Client: How does a binder grip a surface where acidic side chains, which like to stay in water, flank a patch of rings and exposed backbone? My target is NirD, the small subunit of bacterial nitrite reductase.

Target sequence: MADFMKVARTSDIPPGSGKTFEVGDKPIAVFNCDGTFYAIDDTCPHQGGPLGEGEVVGTVVTCPWHEWSYDVRSGVNTDDPTCKVSAYPVKVEGGDVLVAV

Starting minibinder, 87 residues: SNFYFDLGVEFESEEEREIERVIQRIIARVLREELRRHGGRLSKKQIFRVKRRVRDEARRRDERYLPVYGDLQKELYLELKRRFLRQ

Predicted starting complex, target first:
């Protein structure tokens, strides 16, 4: 069972936005979608763009480099279901956002 | 209209270089308008708007411009973030 690690406070990630955090040895993008938090790999599989810097609309993030889009809940590309990044469990405890990688 | 961005992308064909020059003029115009509207700095959403406006205008000019824009768009994002992102 993977351990949950605190990555942020809920206030560090405003609703409708995401941020990149180092969790272990990996960059992880964490998103706040109307108070529900989701975590996926930060690295876009296209050419490595930072998904945590992407534009968020609802539960979809768009990579800032070449505009590939992913559902942050599943990590699946919205236009190509064979393209995905890993999604990770998130929980919120006492205002802390924890991610299990 | 006088902005030039050296994005560090080299094109081997003369046609691609001519298309890049057109795209650079589009970038300069769009960026000038957005910077004037927003006081010389851009939020992350406004950076995305600049990129969308440039792409859409390039496509309206000629769909064959899209591959050249595609080769420029990462570096355009990086340059806009470096120079204009509002904290």
């Amino acid at each position: 069972m993977a351990d949950f690690m605190k990555v942020a406070r809920t206030s560090d990630i405003p609703p409708g936005s995401g941020k990149t955090f180092e969790v272990g040895d990996k960059p992880i993008a964490v998103f706040n979608c109307d108070g529900t938090f989701y975590a996926i790999d930060d690295t876009c599989p296209h050419q490595g763009g930072p998904l945590g810097e992407g534009e968020v609309v609802g539960t979809v993030v768009t990579c800032p480099w070449h505009e590939w889009s992913y559902d942050v809940r599943s990590g699946v590309n919205t236009d190509d279901p064979t393209c995905k990044v890993s999604a990770y469990p998130v929980k919120v405890e006492g205002g802390d956002v924890l991610v299990a990688v | 209209s006088n902005f030039y961005f050296d994005l560090g992308v080299e094109f081997e064909s003369e046609e691609e270089r001519e298309i890049e020059r057109v795209i650079q003029r589009i970038i300069a115009r769009v960026l000038r308008e957005e910077l004037r509207r927003h006081g010389g700095r851009l939020s992350k959403k406004q950076i995305f708007r600049v990129k969308r406006r440039v792409r859409d205008e390039a496509r309206r000019r000629d769909e064959r411009y899209l591959p050249v824009y595609g080769d420029l768009q990462k570096e355009l994002y990086l340059e806009l973030k470096r120079r204009f992102l509002r904290q």

Consultant: The target's Glu53, Glu55 and Glu67 supply the charge, while Gly54, Pro64, Trp65 and His66 offer surfaces to rest against. The binder meets them with its second and third helices. The structures and effects I describe are all computational predictions about the interface, with nothing measured.

Client: What does the binder swap F48V do?

Consultant: It is predicted to weaken binding greatly. Phe48, on helix 2, lies against the target's Gly54, Glu55 and Pro64, and with valine the binder has no reliable placement. A short, branched side chain probably cannot cover that patch as the ring does. The starting sequence remains the working design.

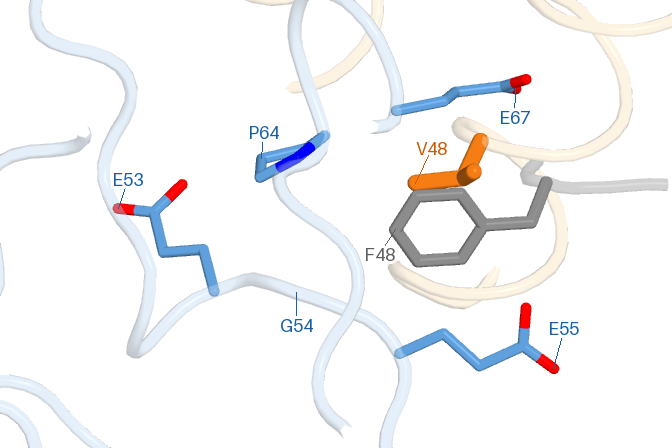
F48V, with the old side chain in gray, the new one in orange, and target residues including Gly54, Glu55 and Pro64 in blue. Here and below, any dashes link polar atoms that lie close in one sampled model; some don't hold up in repeat predictions, and the text doesn't count them.

Client: How about K45R with L78K?

Consultant: That pair is expected to hurt badly and is dropped. Lys45 on helix 2 has no steady partner, and Leu78 on helix 3 only grazes the target's Trp65, yet the new design finds no dependable fit. Those sparse contacts don't explain the loss.

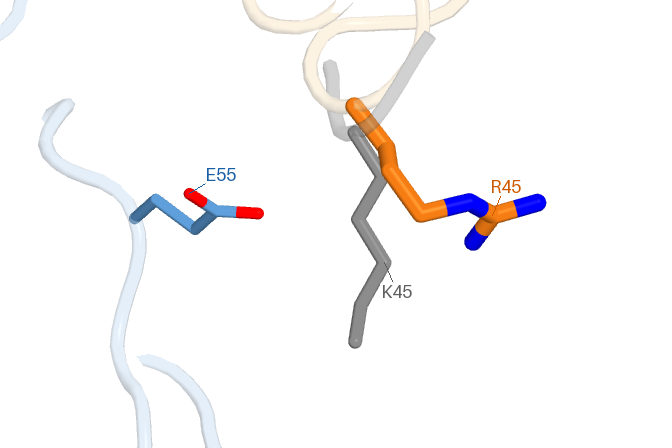
K45R, shown with the target's Glu55.

Client: And F48Y together with K81T?

Consultant: The predicted effect is negative, so neither stays. Tyrosine adds a hydroxyl to the ring covering the target's Gly54, while threonine gives up the charge that Lys81, on helix 3, pairs with the target's Glu53. Either could matter, and the resulting arrangement is too uncertain to read.

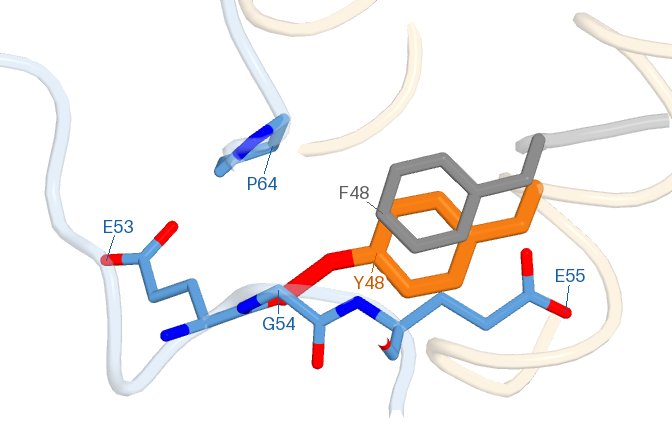
F48Y beside the target's Glu53, Gly54, Glu55 and Pro64.

Client: What happens with F48H and K51Y?

Consultant: The modelled interface deteriorates sharply, and both are discarded. Position 48 gets a smaller, more polar ring, and helix 2 also loses the Lys51 amine that hydrogen-bonds to the backbone of the target's Pro64. No trustworthy docking emerges, and this design cannot separate the two effects.

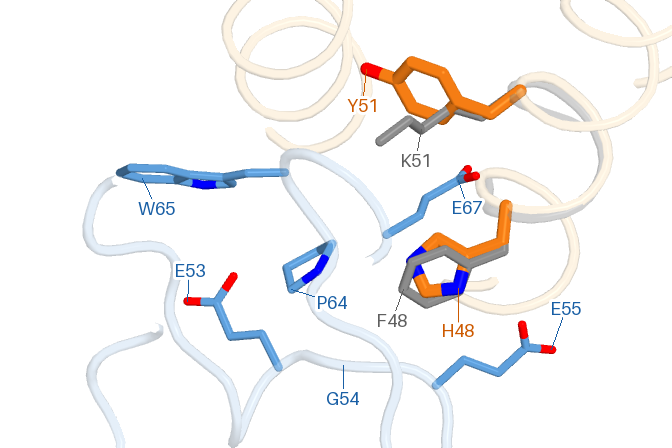
F48H and K51Y laid onto the earlier design's pose, near target residues including Gly54, Pro64 and Glu67.

Client: What about Q73R and E75D, both on helix 3?

Consultant: They are predicted to strengthen binding, and both enter the working design. Gln73 rests against the target's Trp65 and His66. Arg73 instead lies along His66 and Glu67, hydrogen-bonding to the backbone of the first and forming a salt bridge with the second. Glu67 also trades its bridge to the binder's Arg55 for one to Lys51. Position 75 has no steady contact either way, so the added charge pairing is a plausible cause, though neither swap is tested alone.

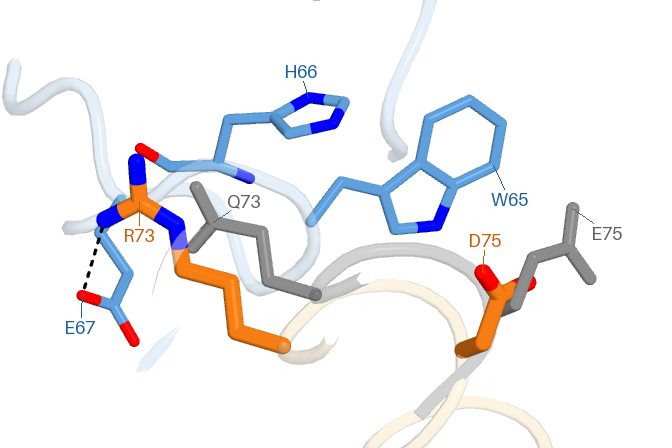
Q73R and E75D with the target's Trp65, His66 and Glu67.

Client: From there, how do K74V and L78Q fare?

Consultant: They are predicted to destabilize the complex severely and are left out. Lys74, on helix 3, lies across the target's Trp65 and His66, with a backbone-to-backbone hydrogen bond to Trp65, which the binder's Leu78 also brushes. The new design has no clear placement. Valine may be too short to replace lysine's carbon chain, and it suits helices less well, but Gln78 could contribute too.

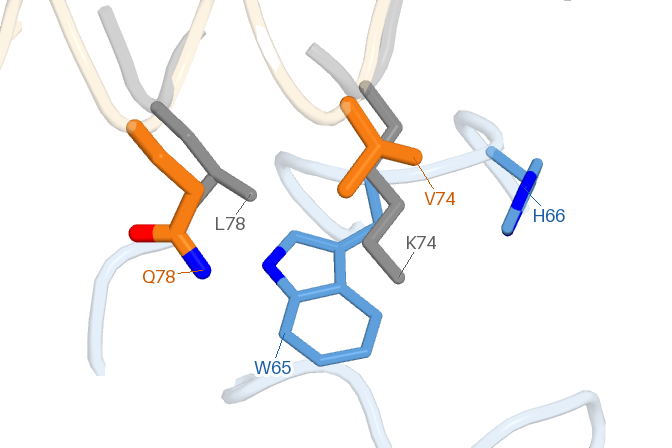
K74V and L78Q beside the target's Trp65 and His66.

Client: Suppose F48R comes with R52K?

Consultant: The predicted effect is strongly negative, and the working design stands. Phe48's ring is gone, as is the Arg52 side chain on helix 2 that bridges to the target's Glu55. Both replacements are positive, yet no convincing complex forms, which suggests that charge alone is insufficient at this acidic site.

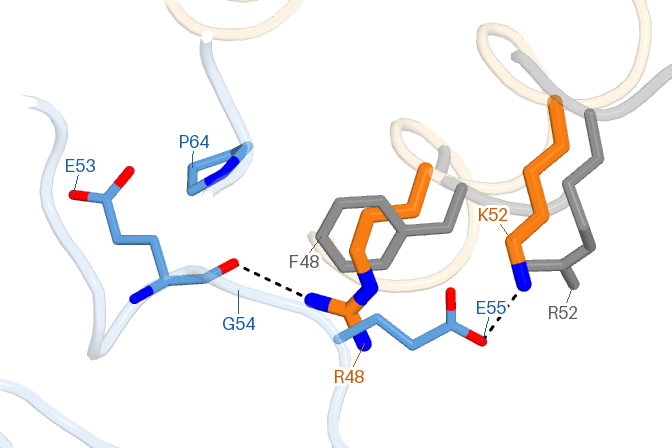
F48R and R52K with the target's Glu53, Gly54, Glu55 and Pro64.

Client: What do L7F and G70Y do?

Consultant: They are expected to help, and both are carried forward. Neither position 7, in a loop, nor position 70, on helix 3, touches the target consistently before or after, so contacts offer no explanation. Replacing a flexible glycine might steady the helix, but that is conjecture.

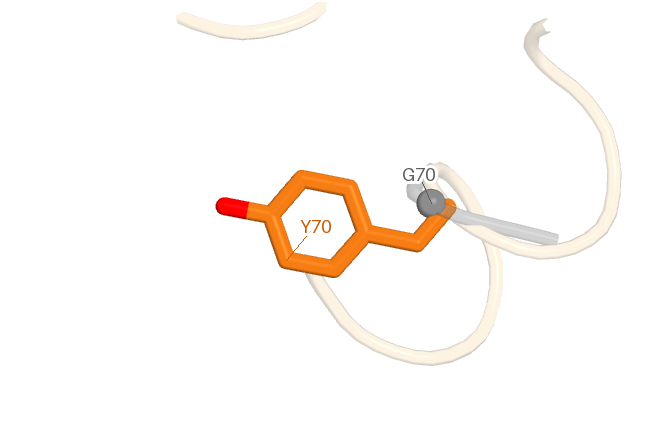
G70Y, with no target residue close enough to be drawn.

Client: And A28D?

Consultant: Predicted binding is about the same. This helix 1 position has no lasting contact as alanine or aspartate, which probably explains why the charge is tolerated. The working design keeps Ala28.

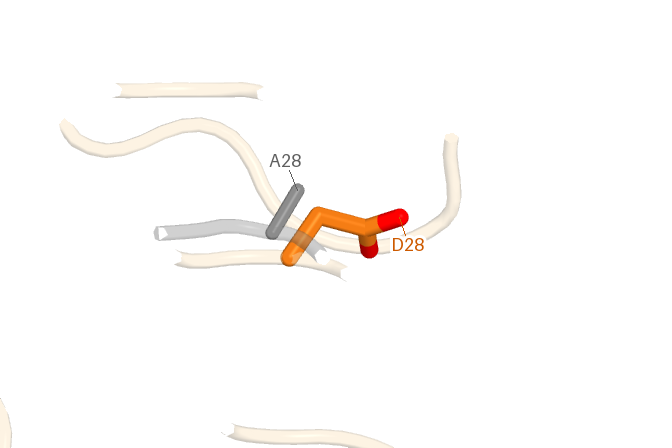
A28D, with no target residue within drawing range.

Client: What about reversing a charge with R49E?

Consultant: The predicted effect is neutral, so Arg49 stays. Although it sits on helix 2, neither it nor the glutamate engages the target steadily. The binder's Lys44 picks up contact with the target's Glu53, without evident benefit.

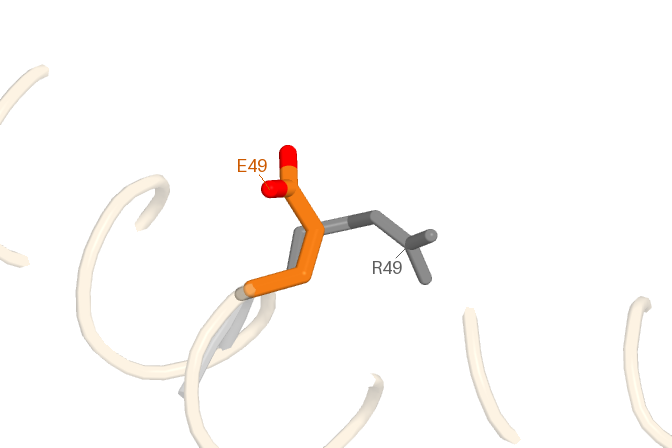
R49E, with no target residue near enough to show.

Client: What does F48R do by itself?

Consultant: It is predicted to weaken binding greatly and is rejected. Phe48's contacts with the target's Gly54, Glu55 and Pro64 give way to an unresolved arrangement. Even with glutamates nearby, a flexible, charged side chain seems a poor substitute for a nonpolar ring.

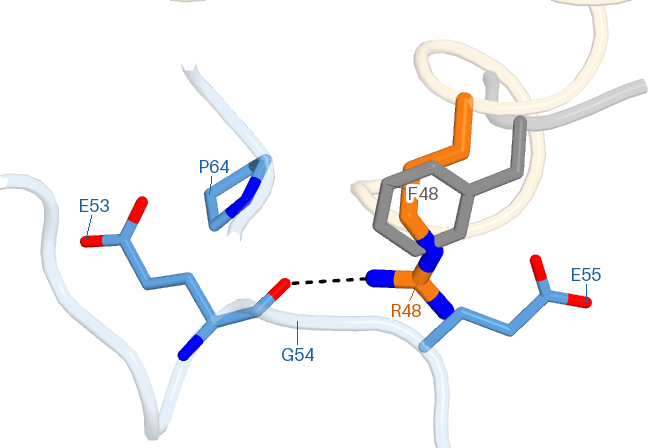
F48R near the target's Glu53, Gly54, Glu55 and Pro64.

Client: How does a design with K74M and K81R compare?

Consultant: The modelled interface deteriorates, and both lysines stay. Met74 still lies against the target's Trp65 and His66, while Arg81 keeps the salt bridge to the target's Glu53 and adds packing there. With the partners preserved, the contacts don't reveal the cause.

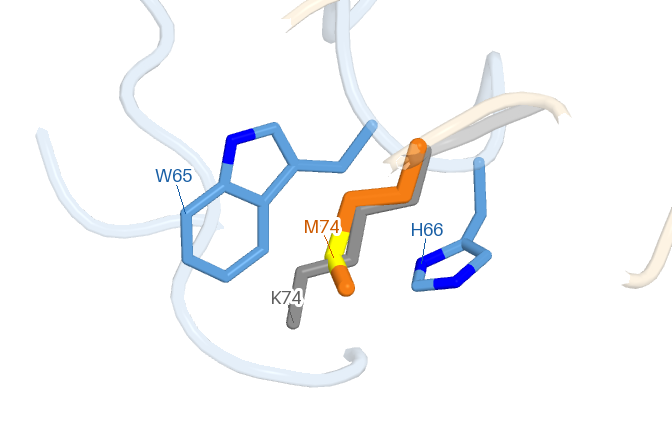
K74M beside the target's Trp65 and His66.

Client: And K51R with K74Y?

Consultant: These are expected to hurt a great deal, so neither is kept. Lys51 reaches both the Pro64 backbone and Glu67 on the target, and Lys74 covers the target's Trp65 and His66. With the swaps, the binder cannot be placed reliably. One or both bulkier side chains may fit poorly around that loop.

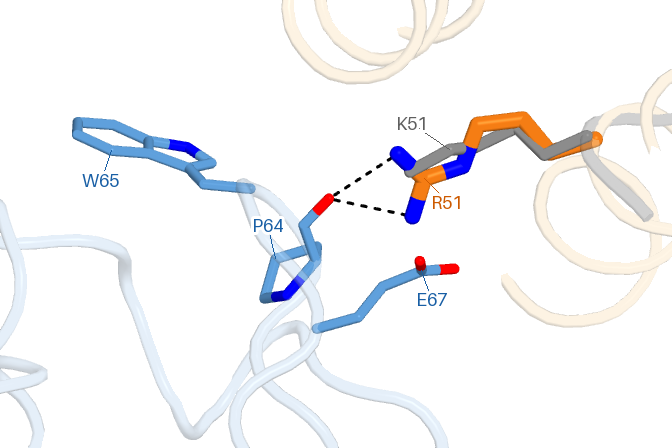
K51R with the target's Pro64, Trp65 and Glu67.

Client: What comes of R73S?

Consultant: It is predicted to stabilize the complex and joins the working design. Arg73's contacts with the target's His66 and Glu67 disappear, and Ser73 hydrogen-bonds to the target's Trp65 backbone. Glu67 finds other binder partners: Arg55 regains its salt bridge, and Tyr69 adds a hydrogen bond and packing. The small serine may make room for its neighbours, so that losing one salt bridge pays off overall.

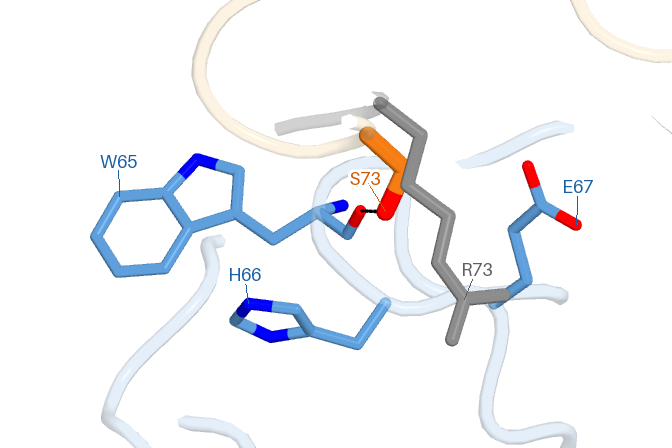
R73S beside the target's Trp65, His66 and Glu67.

Client: How about R52H and Y77I?

Consultant: The modelled interface deteriorates severely, and both are set aside. In the working design, Arg52 bridges to the target's Glu55, while Tyr77 on helix 3 hydrogen-bonds to the target's Glu53 and rests on Pro64 and Trp65. The altered binder sits differently, with His52 against the target's Val57 and Val60 and Ile77 just skimming Glu67. Losing either anchor, or both, could cause that shift.

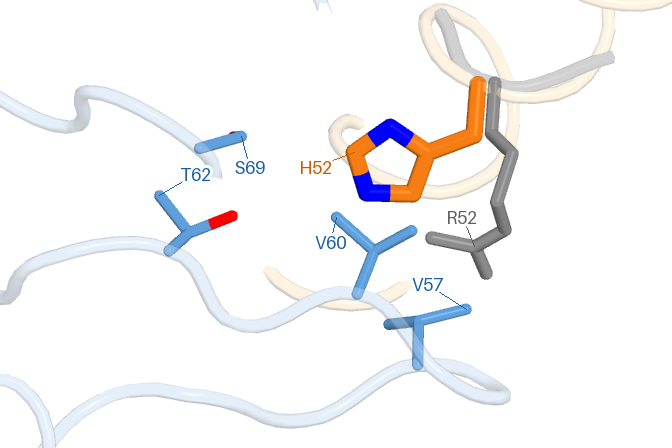
R52H, with the old binder laid onto the new pose, near the target's Val57, Val60, Thr62 and Ser69.

Client: What about F48H alone?

Consultant: The predicted effect is strongly negative, so Phe48 stays. Here phenylalanine covers the target's Gly54 and Glu55. Histidine keeps those contacts, touches Pro64 and hydrogen-bonds to the backbones of Glu53 and Glu55. However, the binder's Tyr69 and Tyr70 stop packing against the target's Glu67, and Lys74 loses its backbone bond to the target's Trp65. The new hydrogen bonds apparently cannot repay those losses and the cost of burying a polar ring.

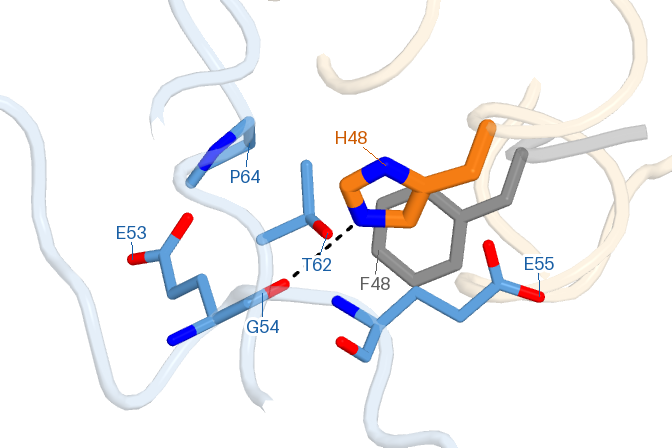
F48H among the target's Glu53, Gly54, Glu55, Thr62 and Pro64.

Client: And K74R?

Consultant: Binding is expected to be essentially unchanged, and Lys74 is retained. Arginine lies against the target's Trp65 and His66 as lysine does, although the backbone bond to Trp65 is absent. A long, positive side chain seems to serve in either form.

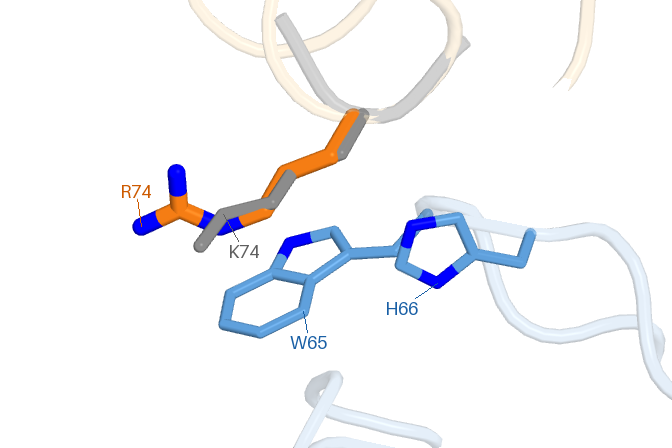
K74R beside the target's Trp65 and His66.

Client: Which design comes out best overall?

Consultant: The one carrying L7F, G70Y, Q73S and E75D relative to the start. It is predicted to bind far better than the starting design, with a confidently modelled interface.

Final sequence: SNFYFDFGVEFESEEEREIERVIQRIIARVLREELRRHGGRLSKKQIFRVKRRVRDEARRRDERYLPVYYDLSKDLYLELKRRFLRQ

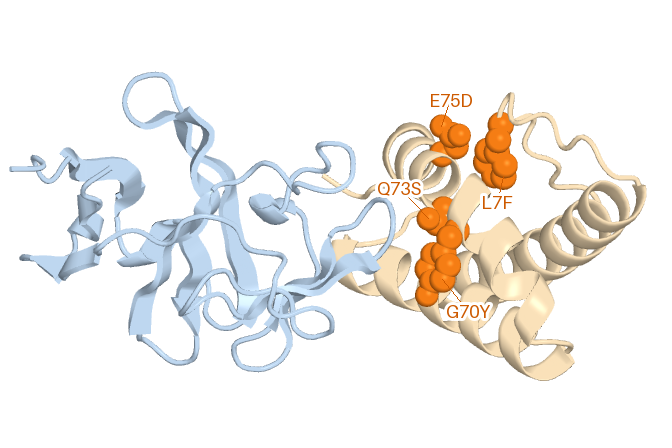
The whole final complex, with the target in pale blue, the binder in pale orange and the side chains that differ from the start as orange spheres.

Client: So what does this target want from a binder?

Consultant: On helix 2, the predictions favor the flat, nonpolar ring of Phe48 over the target's Gly54 and Glu55. Around it they favor positive side chains, with Arg52 meeting the target's Glu55, and Lys51 and Arg55 meeting its Glu67.

On helix 3, they favor a small hydrogen-bonding residue at 73, with Tyr69 and Tyr70 against the target's Glu67, and lysine or arginine at 74 across its Trp65 and His66. Tyr77 covers the target's Pro64 and Trp65 and joins Lys81 in holding its Glu53.

The predictions argue most clearly against valine, histidine or arginine at 48. They also discourage replacing Lys51, Arg52, Tyr77, Leu78 or Lys81, or putting an uncharged residue at 74, though that evidence comes only from paired swaps. Above all, they favor keeping the nonpolar packing intact over trading it for an extra charge or hydrogen bond.